The target is a DUF6590 domain-containing protein from Pleosporineae.

Target sequence: MARIFMTPWTEPGGSSGDPFTKTARFVVVKPGHSFSVCLRISTYSGQATTKPGVAAHQHAAIILQGSQVVLHEKGERLSKQPIEIKVEEADIDVSAMSRINFAKPYTVEHNVKVRRIGRVVGDSVKRLERYFAESLGFTKLPSESP

Starting antibody Fv: VH: EVQLQQSGPELVQPGASVKISCKTSGYTFTDHEIHWVKQSHGKSLEWIGGIDPDDSDASYKQSFKDKATLTVDKSSSTAYMELNSLTSEDSAVYYCATSSFDYWGQGTLVTVSA VL: DILLTQSPAILSVSPGERVSFSCRASQSVADELHWFQQRINGSPRLLIEYAKIRESGIPSRFSGSGSGTDFTLTINSVESEDIADYYCQQTGFKEKTFGSGTKLEIK

This is the structural model for those sequences.
């Protein structure tokens, strides 16, 4: 099952130079021994994929299981099917503007302190794997099984 | 290798209940949903429902909501389907399958006879 | 309710011939359409997932195409071991559905 967690995450400070830290949300797409390959969930400050410079076709909506996609009112268009999740921790809110970016994977070390959010569920588990493989130019992720 | 081993054939009377088991091996049981499919003789496949073994959350096709109950036992890596109030229309082969439908059990024949 | 209509109900061909199976959805399922083979007394076997992706271990003579509402499974050179029923399935909606099936017979 693809796990979802959040952790403090340090970003470059841009032209001012100082790094800054914010809470980032991640979905595990390939677990490893000492680290996992993850995809980031962001609302882009509530703008979703209408934020300038964000490529909508690289993203899917993150929705709670059983919910409907809510597109941003500024004409957002999403070509990917949504990724359904379950929240398994109390007091975690998931914005309707939440988007997962398949084009920018991250590595997250297993020694990083994380807070669990939940998991991707149902048909969305295979959908997640497929969209990630496609972003890398594969039809299917490589496997160690025959 | 991934295997789903179902319980054996059942011959039952109308009005009774039957509980079919699906014992899994070769993968982490809680990583994939288990789905159930009905196939009446000479007919196509009909999806019944699926269960998430991590939290026992089940979903059902509307026509099976009052007919089938899905459960799991994590300690034995086994999924179950109970069919209640059996009629002759419930006579079929029942399959379990993994969530991507890439692995299937061998099927369980249920025969409801007067 | 998503209805999957398969045609024809029966295909009867000679060994080595090319054969195509049709599956039509009552509304778009995007690419979430899958193909299964079922030999007599056997369990269903996944052949093609997501319209076009051949499952591991499936011979290269099997291929799939289509998107939206119209889908095709093709065997480019039928072999005697391909005698089976073939089903399409959609997973684009919460309730999964299967097509009515096409029986392949070898003359």
């Amino acid at each position: 099952m693809a796990r979802i967690f959040m952790t403090p995450w340090t970003e470059p400070g841009g032209s001012s130079g100082d790094p800054f830290t914010k809470t980032a949300r991640f979905v595990v797409v390939k677990p490893g021994h000492s680290f996992s390959v993850c995809l980031r969930i962001s609302t882009y400050s509530g703008q979703a994929t209408t934020k300038p410079g964000v490529a909508a076709h690289q993203h899917a909506a993150i929705i709670l299981q059983g919910s409907q996609v809510v597109l941003h009112e500024k004409g957002e268009r999403l070509s990917k099917q949504p990724i359904e999740i379950k929240v398994e921790e109390a007091d975690i809110d998931v914005s309707a503007m939440s988007r997962i970016n398949f084009a920018k994977p991250y590595t997250v070390e297993h020694n990083v302190k994380v807070r669990r959010i939940g998991r991707v569920v149902g048909d969305s588990v295979k959908r997640l794997e497929r969209y990630f493989a496609e972003s890398l130019g594969f039809t299917k992720l490589p496997s160690e099984s025959p | 290798e991934v295997q789903l081993q179902q319980s054996g054939p059942e011959l039952v009377q109308p009005g009774a209940s039957v509980k079919i088991s699906c014992k899994t091996s070769g993968y982490t049981f809680t990583d994939h949903e288990i789905h159930w499919v009905k196939q009446s003789h000479g007919k196509s496949l009909e999806w019944i429902g699926g269960i998430d073994p991590d939290d026992s959350d089940a979903s059902y096709k509307q026509s099976f909501k009052d007919k089938a109950t899905l459960t799991v036992d994590k300690s034995s890596s086994t999924a179950y389907m109970e069919l209640n109030s059996l009629t002759s229309e419930d006579s079929a082969v029942y399959y379990c399958a993994t969530s991507s439908f890439d692995y299937w059990g061998q099927g369980t024949l249920v025969t409801v006879s007067a | 309710d998503i209805l999957l209509t398969q045609s024809p109900a029966i295909l009867s061909v000679s060994p080595g011939e090319r054969v195509s199976f049709s599956c039509r959805a009552s509304q778009s399922v995007a690419d979430e359409l899958h193909w299964f083979q079922q030999r007599i007394n056997g369990s269903p076997r996944l052949l093609i997932e997501y319209a076009k992706i051949r499952e591991s271990g499936i011979p290269s003579r099997f291929s799939g195409s289509g998107s939206g509402t119209d889908f095709t499974l093709t065997i480019n050179s039928v072999e005697s071991e391909d005698i089976a029923d073939y089903y399409c399935q959609q997973t684009g909606f919460k309730e999964k559905t299967f097509g009515s099936g096409t029986k392949l017979e070898i003359k």

All structures and binding effects described here are computational predictions, and none has been measured.

The first candidate has leucine in place of H:Asp31 and is predicted to bind more weakly than the starting design. (H: and L: mark the antibody's heavy and light chains, target residues have no prefix, and numbering is sequential along each chain.) The aspartate has no stable target contact, so the contacts do not explain why the binding geometry becomes uncertain. The starting design remains the template, the best design so far, on which each new candidate is built.

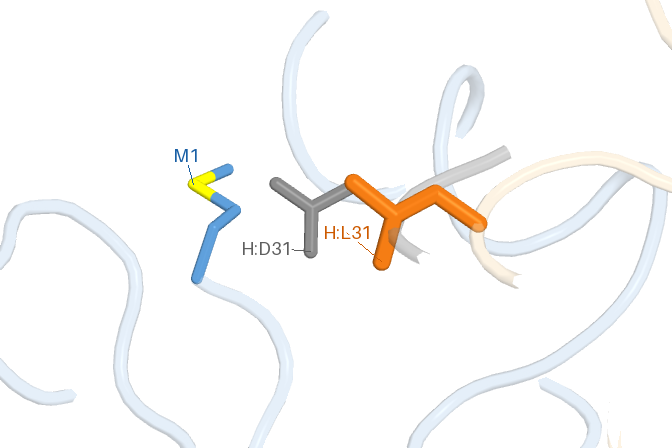
Leucine in place of H:Asp31, with the old side chain in gray, the new one in orange and the target's Met1 in blue. These views use one predicted model apiece and draw its polar contacts as dashes; the text follows the consensus of the predictions, so the two can differ.

Valine in place of H:Asp52 is predicted to be strongly deleterious. This CDR-H2 aspartate forms salt bridges with Lys86 and Arg119, and with valine the antibody cannot be placed reliably on the target. A nonpolar side chain probably deprives these basic residues of an important counter-charge.

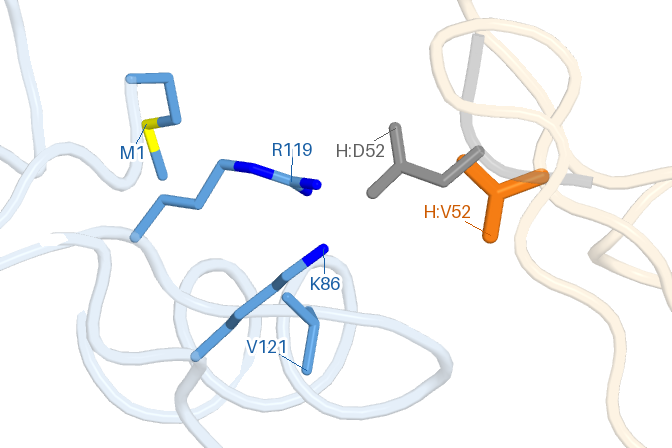
Valine in place of H:Asp52, with Lys86, Arg119 and Val121.

Glutamate in place of L:Asp31 is predicted to be neutral, and the template stays. The CDR-L1 aspartate pairs with Arg130 but lies near the like-charged Glu134. Glutamate only grazes Arg130, and elsewhere H:Asp57 stops packing against Lys86. Reduced repulsion may offset these losses.

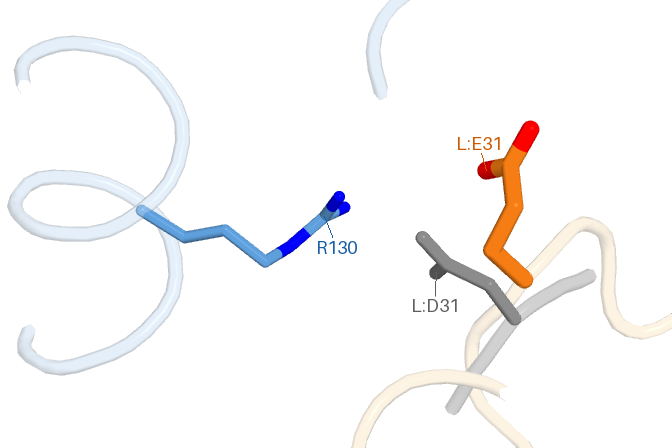
Glutamate in place of L:Asp31, with Arg130.

With aspartate in place of H:Glu33, the modelled interaction gets stronger, and this candidate becomes the template. Both acids make only marginal contact with Gly122 from CDR-H1, so the contacts leave the advantage of the shorter one unexplained.

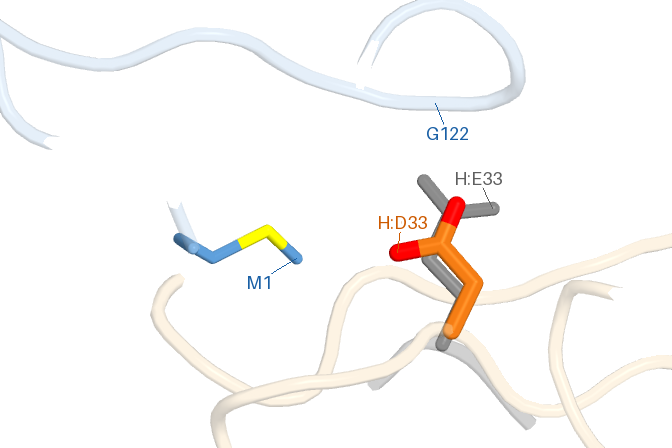
Aspartate in place of H:Glu33, with Met1 and Gly122.

Methionine in place of L:Tyr50 comes out far behind in the prediction. The CDR-L2 tyrosine rests against Arg130 on a target helix, whereas the candidate has no well-defined binding mode. A flat aromatic ring can support an arginine side chain, and flexible methionine is probably a poor substitute.

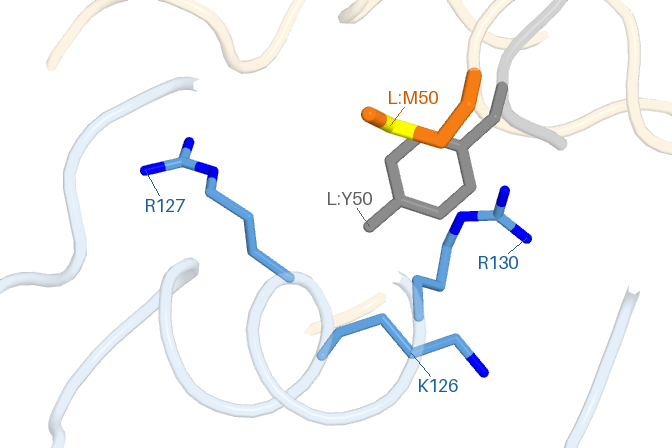
Methionine in place of L:Tyr50, with Lys126, Arg127 and Arg130.

A candidate with asparagine in place of L:Lys96 is predicted to bind much more weakly. The lysine reaches from CDR-L3 to form a salt bridge with Asp123, and without it the modelled complex is unreliable. Asparagine likely lacks both the charge and the length to serve this acidic spot in a mostly basic site.

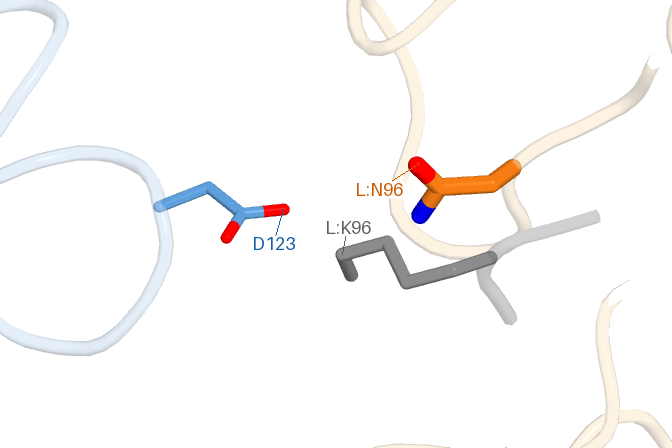
Asparagine in place of L:Lys96, with Asp123.

Serine in place of H:Asp52, combined with valine in place of L:Ile53, makes the modelled interaction much weaker. No dependable arrangement of the complex emerges. The isoleucine only brushes Arg130 and Pro142, so losing the aspartate's bridges to Lys86 and Arg119 is the likelier cause, although neither change is tested alone.

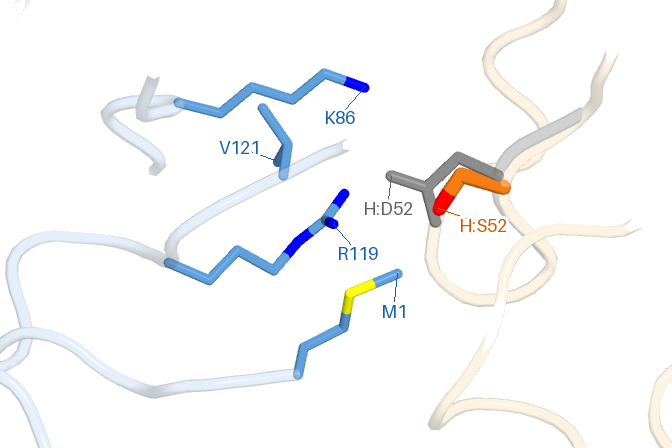
Serine in place of H:Asp52, overlaid on the template's pose, with Lys86 and Arg119.

Leucine in place of L:Arg54 comes out level in the prediction and is not kept. The arginine lies against Ser143, near the end of the target chain, while leucine finds no lasting partner. That contact appears to contribute little.

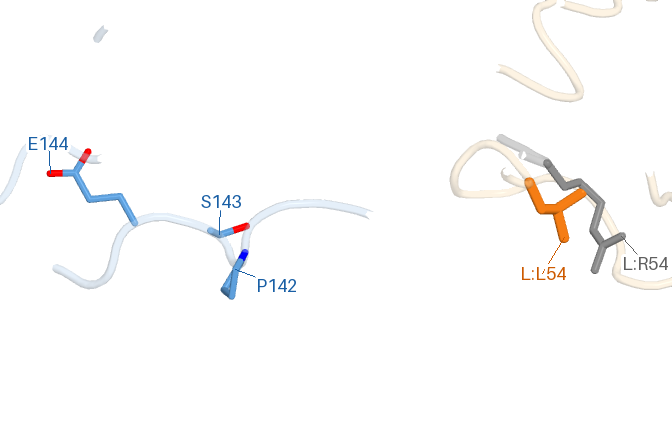
Leucine in place of L:Arg54, with Pro142, Ser143 and Glu144.

Leucine in place of L:Gly92 is predicted to be beneficial and joins the template. Glycine makes no consistent contact from this CDR-L3 position, whereas leucine packs against Gln81 in a target loop. The added side chain plausibly buries surface that glycine cannot reach.

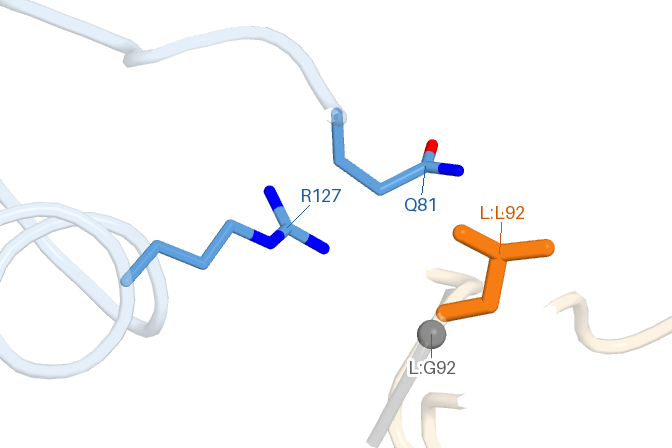
Leucine in place of L:Gly92, with Gln81 and Arg127.

With serine in place of L:Ala30, predicted binding is essentially unchanged, so alanine stays. Either small residue just skims Gln81, and the added hydroxyl seems to gain nothing.

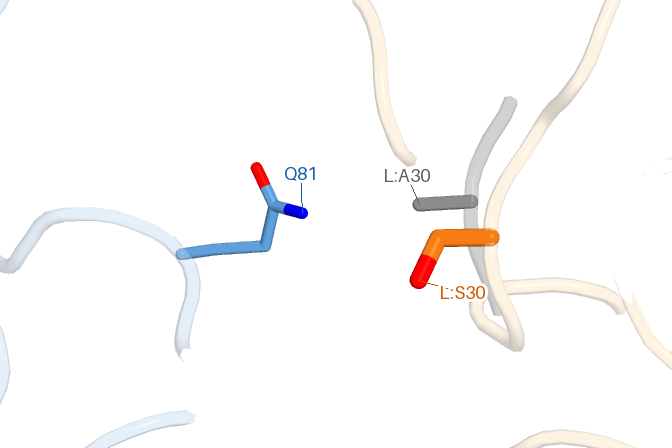
Serine in place of L:Ala30, with Gln81.

Arginine in place of L:Ser56 is predicted to be neutral and is not carried forward. Serine lightly touches Lys140, while arginine forms a hydrogen bond to the backbone of Leu141. The cost of ordering a long, positive side chain near a lysine may cancel the value of that bond.

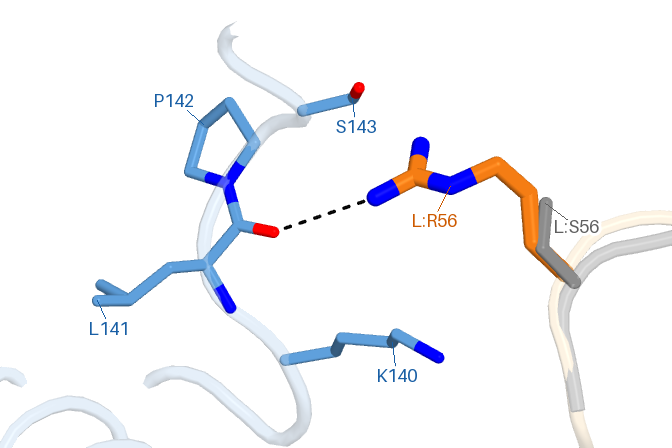
Arginine in place of L:Ser56, with Lys140, Leu141, Pro142 and Ser143.

A candidate carrying glutamine in place of L:Asp31 and tryptophan in place of L:Glu55 comes out behind in the prediction. The two acids form salt bridges with Arg130 and Lys140, respectively. Glutamine holds no persistent contact, and tryptophan lies against Lys140 without balancing its charge. The new packing probably fails to repay the lost charge pairs, but the effect cannot be assigned to either change.

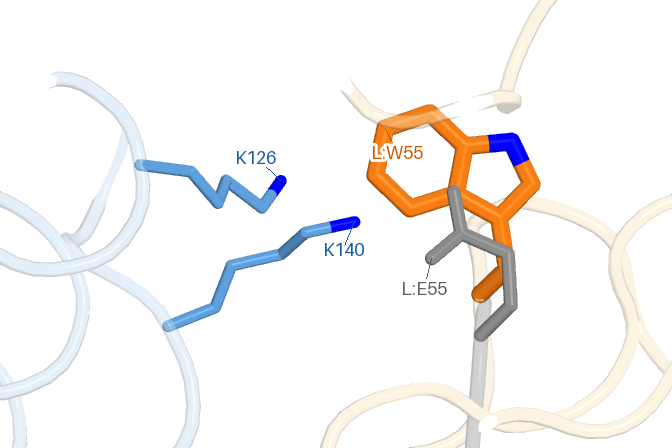
Tryptophan in place of L:Glu55, with Lys126 and Lys140.

With glutamate in place of H:Asp54, the antibody is predicted to bind more tightly, and the change enters the template. Aspartate packs against Arg119 and forms a salt bridge with it, but also sits close to Glu88. Glutamate keeps the packing and loses both the bridge and the close approach to Glu88. Relief from like-charge repulsion may therefore be worth more than this particular salt bridge.

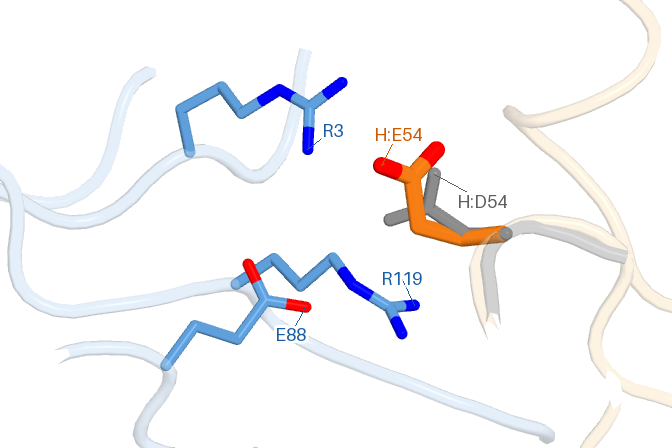
Glutamate in place of H:Asp54, with Arg3, Glu88 and Arg119.

Phenylalanine in place of H:Asp52 greatly weakens the modelled interaction. The carboxylate that pairs with Lys86 and Arg119 is gone, and the antibody's position becomes uncertain. Since a large ring fares poorly just as valine does, the missing charge is a better explanation than size.

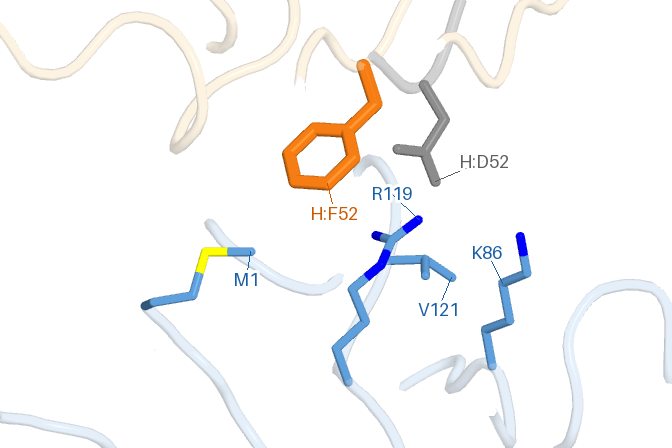
Phenylalanine in place of H:Asp52, with Lys86, Arg119 and Val121.

Together, tyrosine in place of H:Asp33 and lysine in place of H:Asp52 are predicted to be highly deleterious. The candidate yields no trustworthy complex. H:Asp33 has only a glancing contact with Gly122, while lysine puts a positive charge where Lys86 and Arg119 otherwise meet an acid. Repulsion is a likely cause, though the bulky tyrosine may contribute.

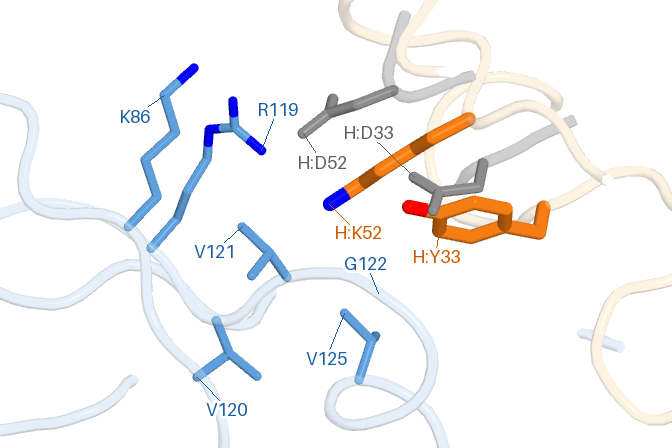
Lysine in place of H:Asp52 and tyrosine in place of H:Asp33, with Lys86, Arg119 and Gly122.

Glycine in place of H:Ser100, along with phenylalanine in place of L:Tyr50, comes out ahead in the prediction, and both pass into the template. Phenylalanine packs against Lys126 and Arg130 as tyrosine does, suggesting that the hydroxyl is dispensable. In CDR-H3, glycine gives up most of serine's contact with Lys126, and H:Asp102 gains a salt bridge to that lysine. Glycine may make room for this pairing, but neither change can be credited alone.

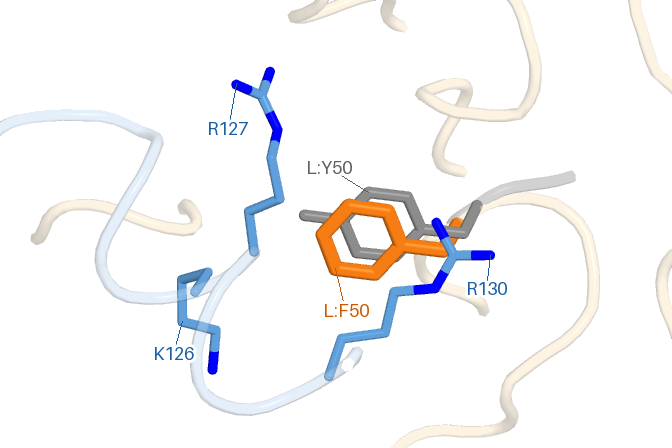
Phenylalanine in place of L:Tyr50, with Lys126, Arg127 and Arg130.

With leucine in place of H:Gly100, the modelled interaction gets weaker, so glycine stays. Leucine packs against Lys126, which glycine hardly reaches, yet the extra contact brings no benefit. A bulky nonpolar group may interfere with the lysine's polar surroundings.

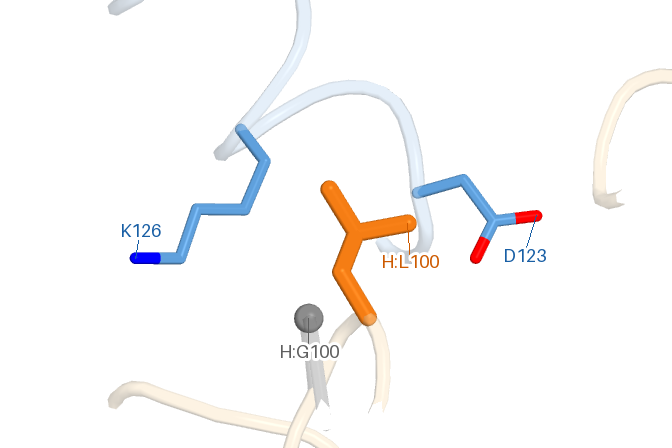
Leucine in place of H:Gly100, with Asp123 and Lys126.

The best design overall combines aspartate in place of H:Glu33, glutamate in place of H:Asp54, glycine in place of H:Ser100, phenylalanine in place of L:Tyr50 and leucine in place of L:Gly92. It is predicted to bind much more tightly than the starting design, with a confidently modelled interface.

Final antibody Fv: VH: EVQLQQSGPELVQPGASVKISCKTSGYTFTDHDIHWVKQSHGKSLEWIGGIDPEDSDASYKQSFKDKATLTVDKSSSTAYMELNSLTSEDSAVYYCATSGFDYWGQGTLVTVSA VL: DILLTQSPAILSVSPGERVSFSCRASQSVADELHWFQQRINGSPRLLIEFAKIRESGIPSRFSGSGSGTDFTLTINSVESEDIADYYCQQTLFKEKTFGSGTKLEIK

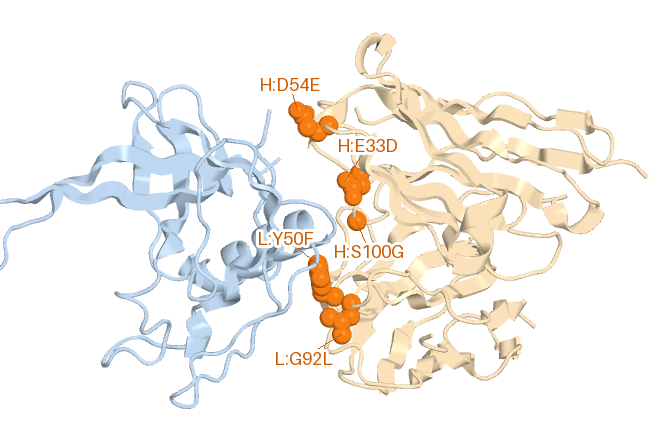
The whole final complex, with the target in pale blue, the antibody in pale orange and side chains that differ from the start as orange spheres.

For this target, the predictions favor an acidic binding surface matched to a largely basic site. H:Asp52, H:Asp55 and H:Asp57 engage the strand residue Lys86, and the first two also pair with Arg119. On the helix, H:Asp102 meets Lys126, L:Glu32 meets Arg127 and L:Asp31 meets Arg130, while L:Glu49 and L:Glu55 hold the loop residue Lys140. The exception is Asp123, which calls for a positive partner, L:Lys96.

Beyond charge pairing, the predictions favor an aromatic ring at L:50 against Lys126 and Arg130, leucine at L:92 against Gln81, and a small residue at H:100. The preferred acid depends on position, with aspartate at H:33 and glutamate at H:54, where it avoids Glu88.

The predictions argue most strongly against losing the acid at H:52, the ring at L:50 or the lysine at L:96. They also disfavor leucine at H:31 or H:100, and replacing the acids at L:31 and L:55 together. The changes tried at L:30, L:54 and L:56 make little predicted difference, even where one adds a hydrogen bond.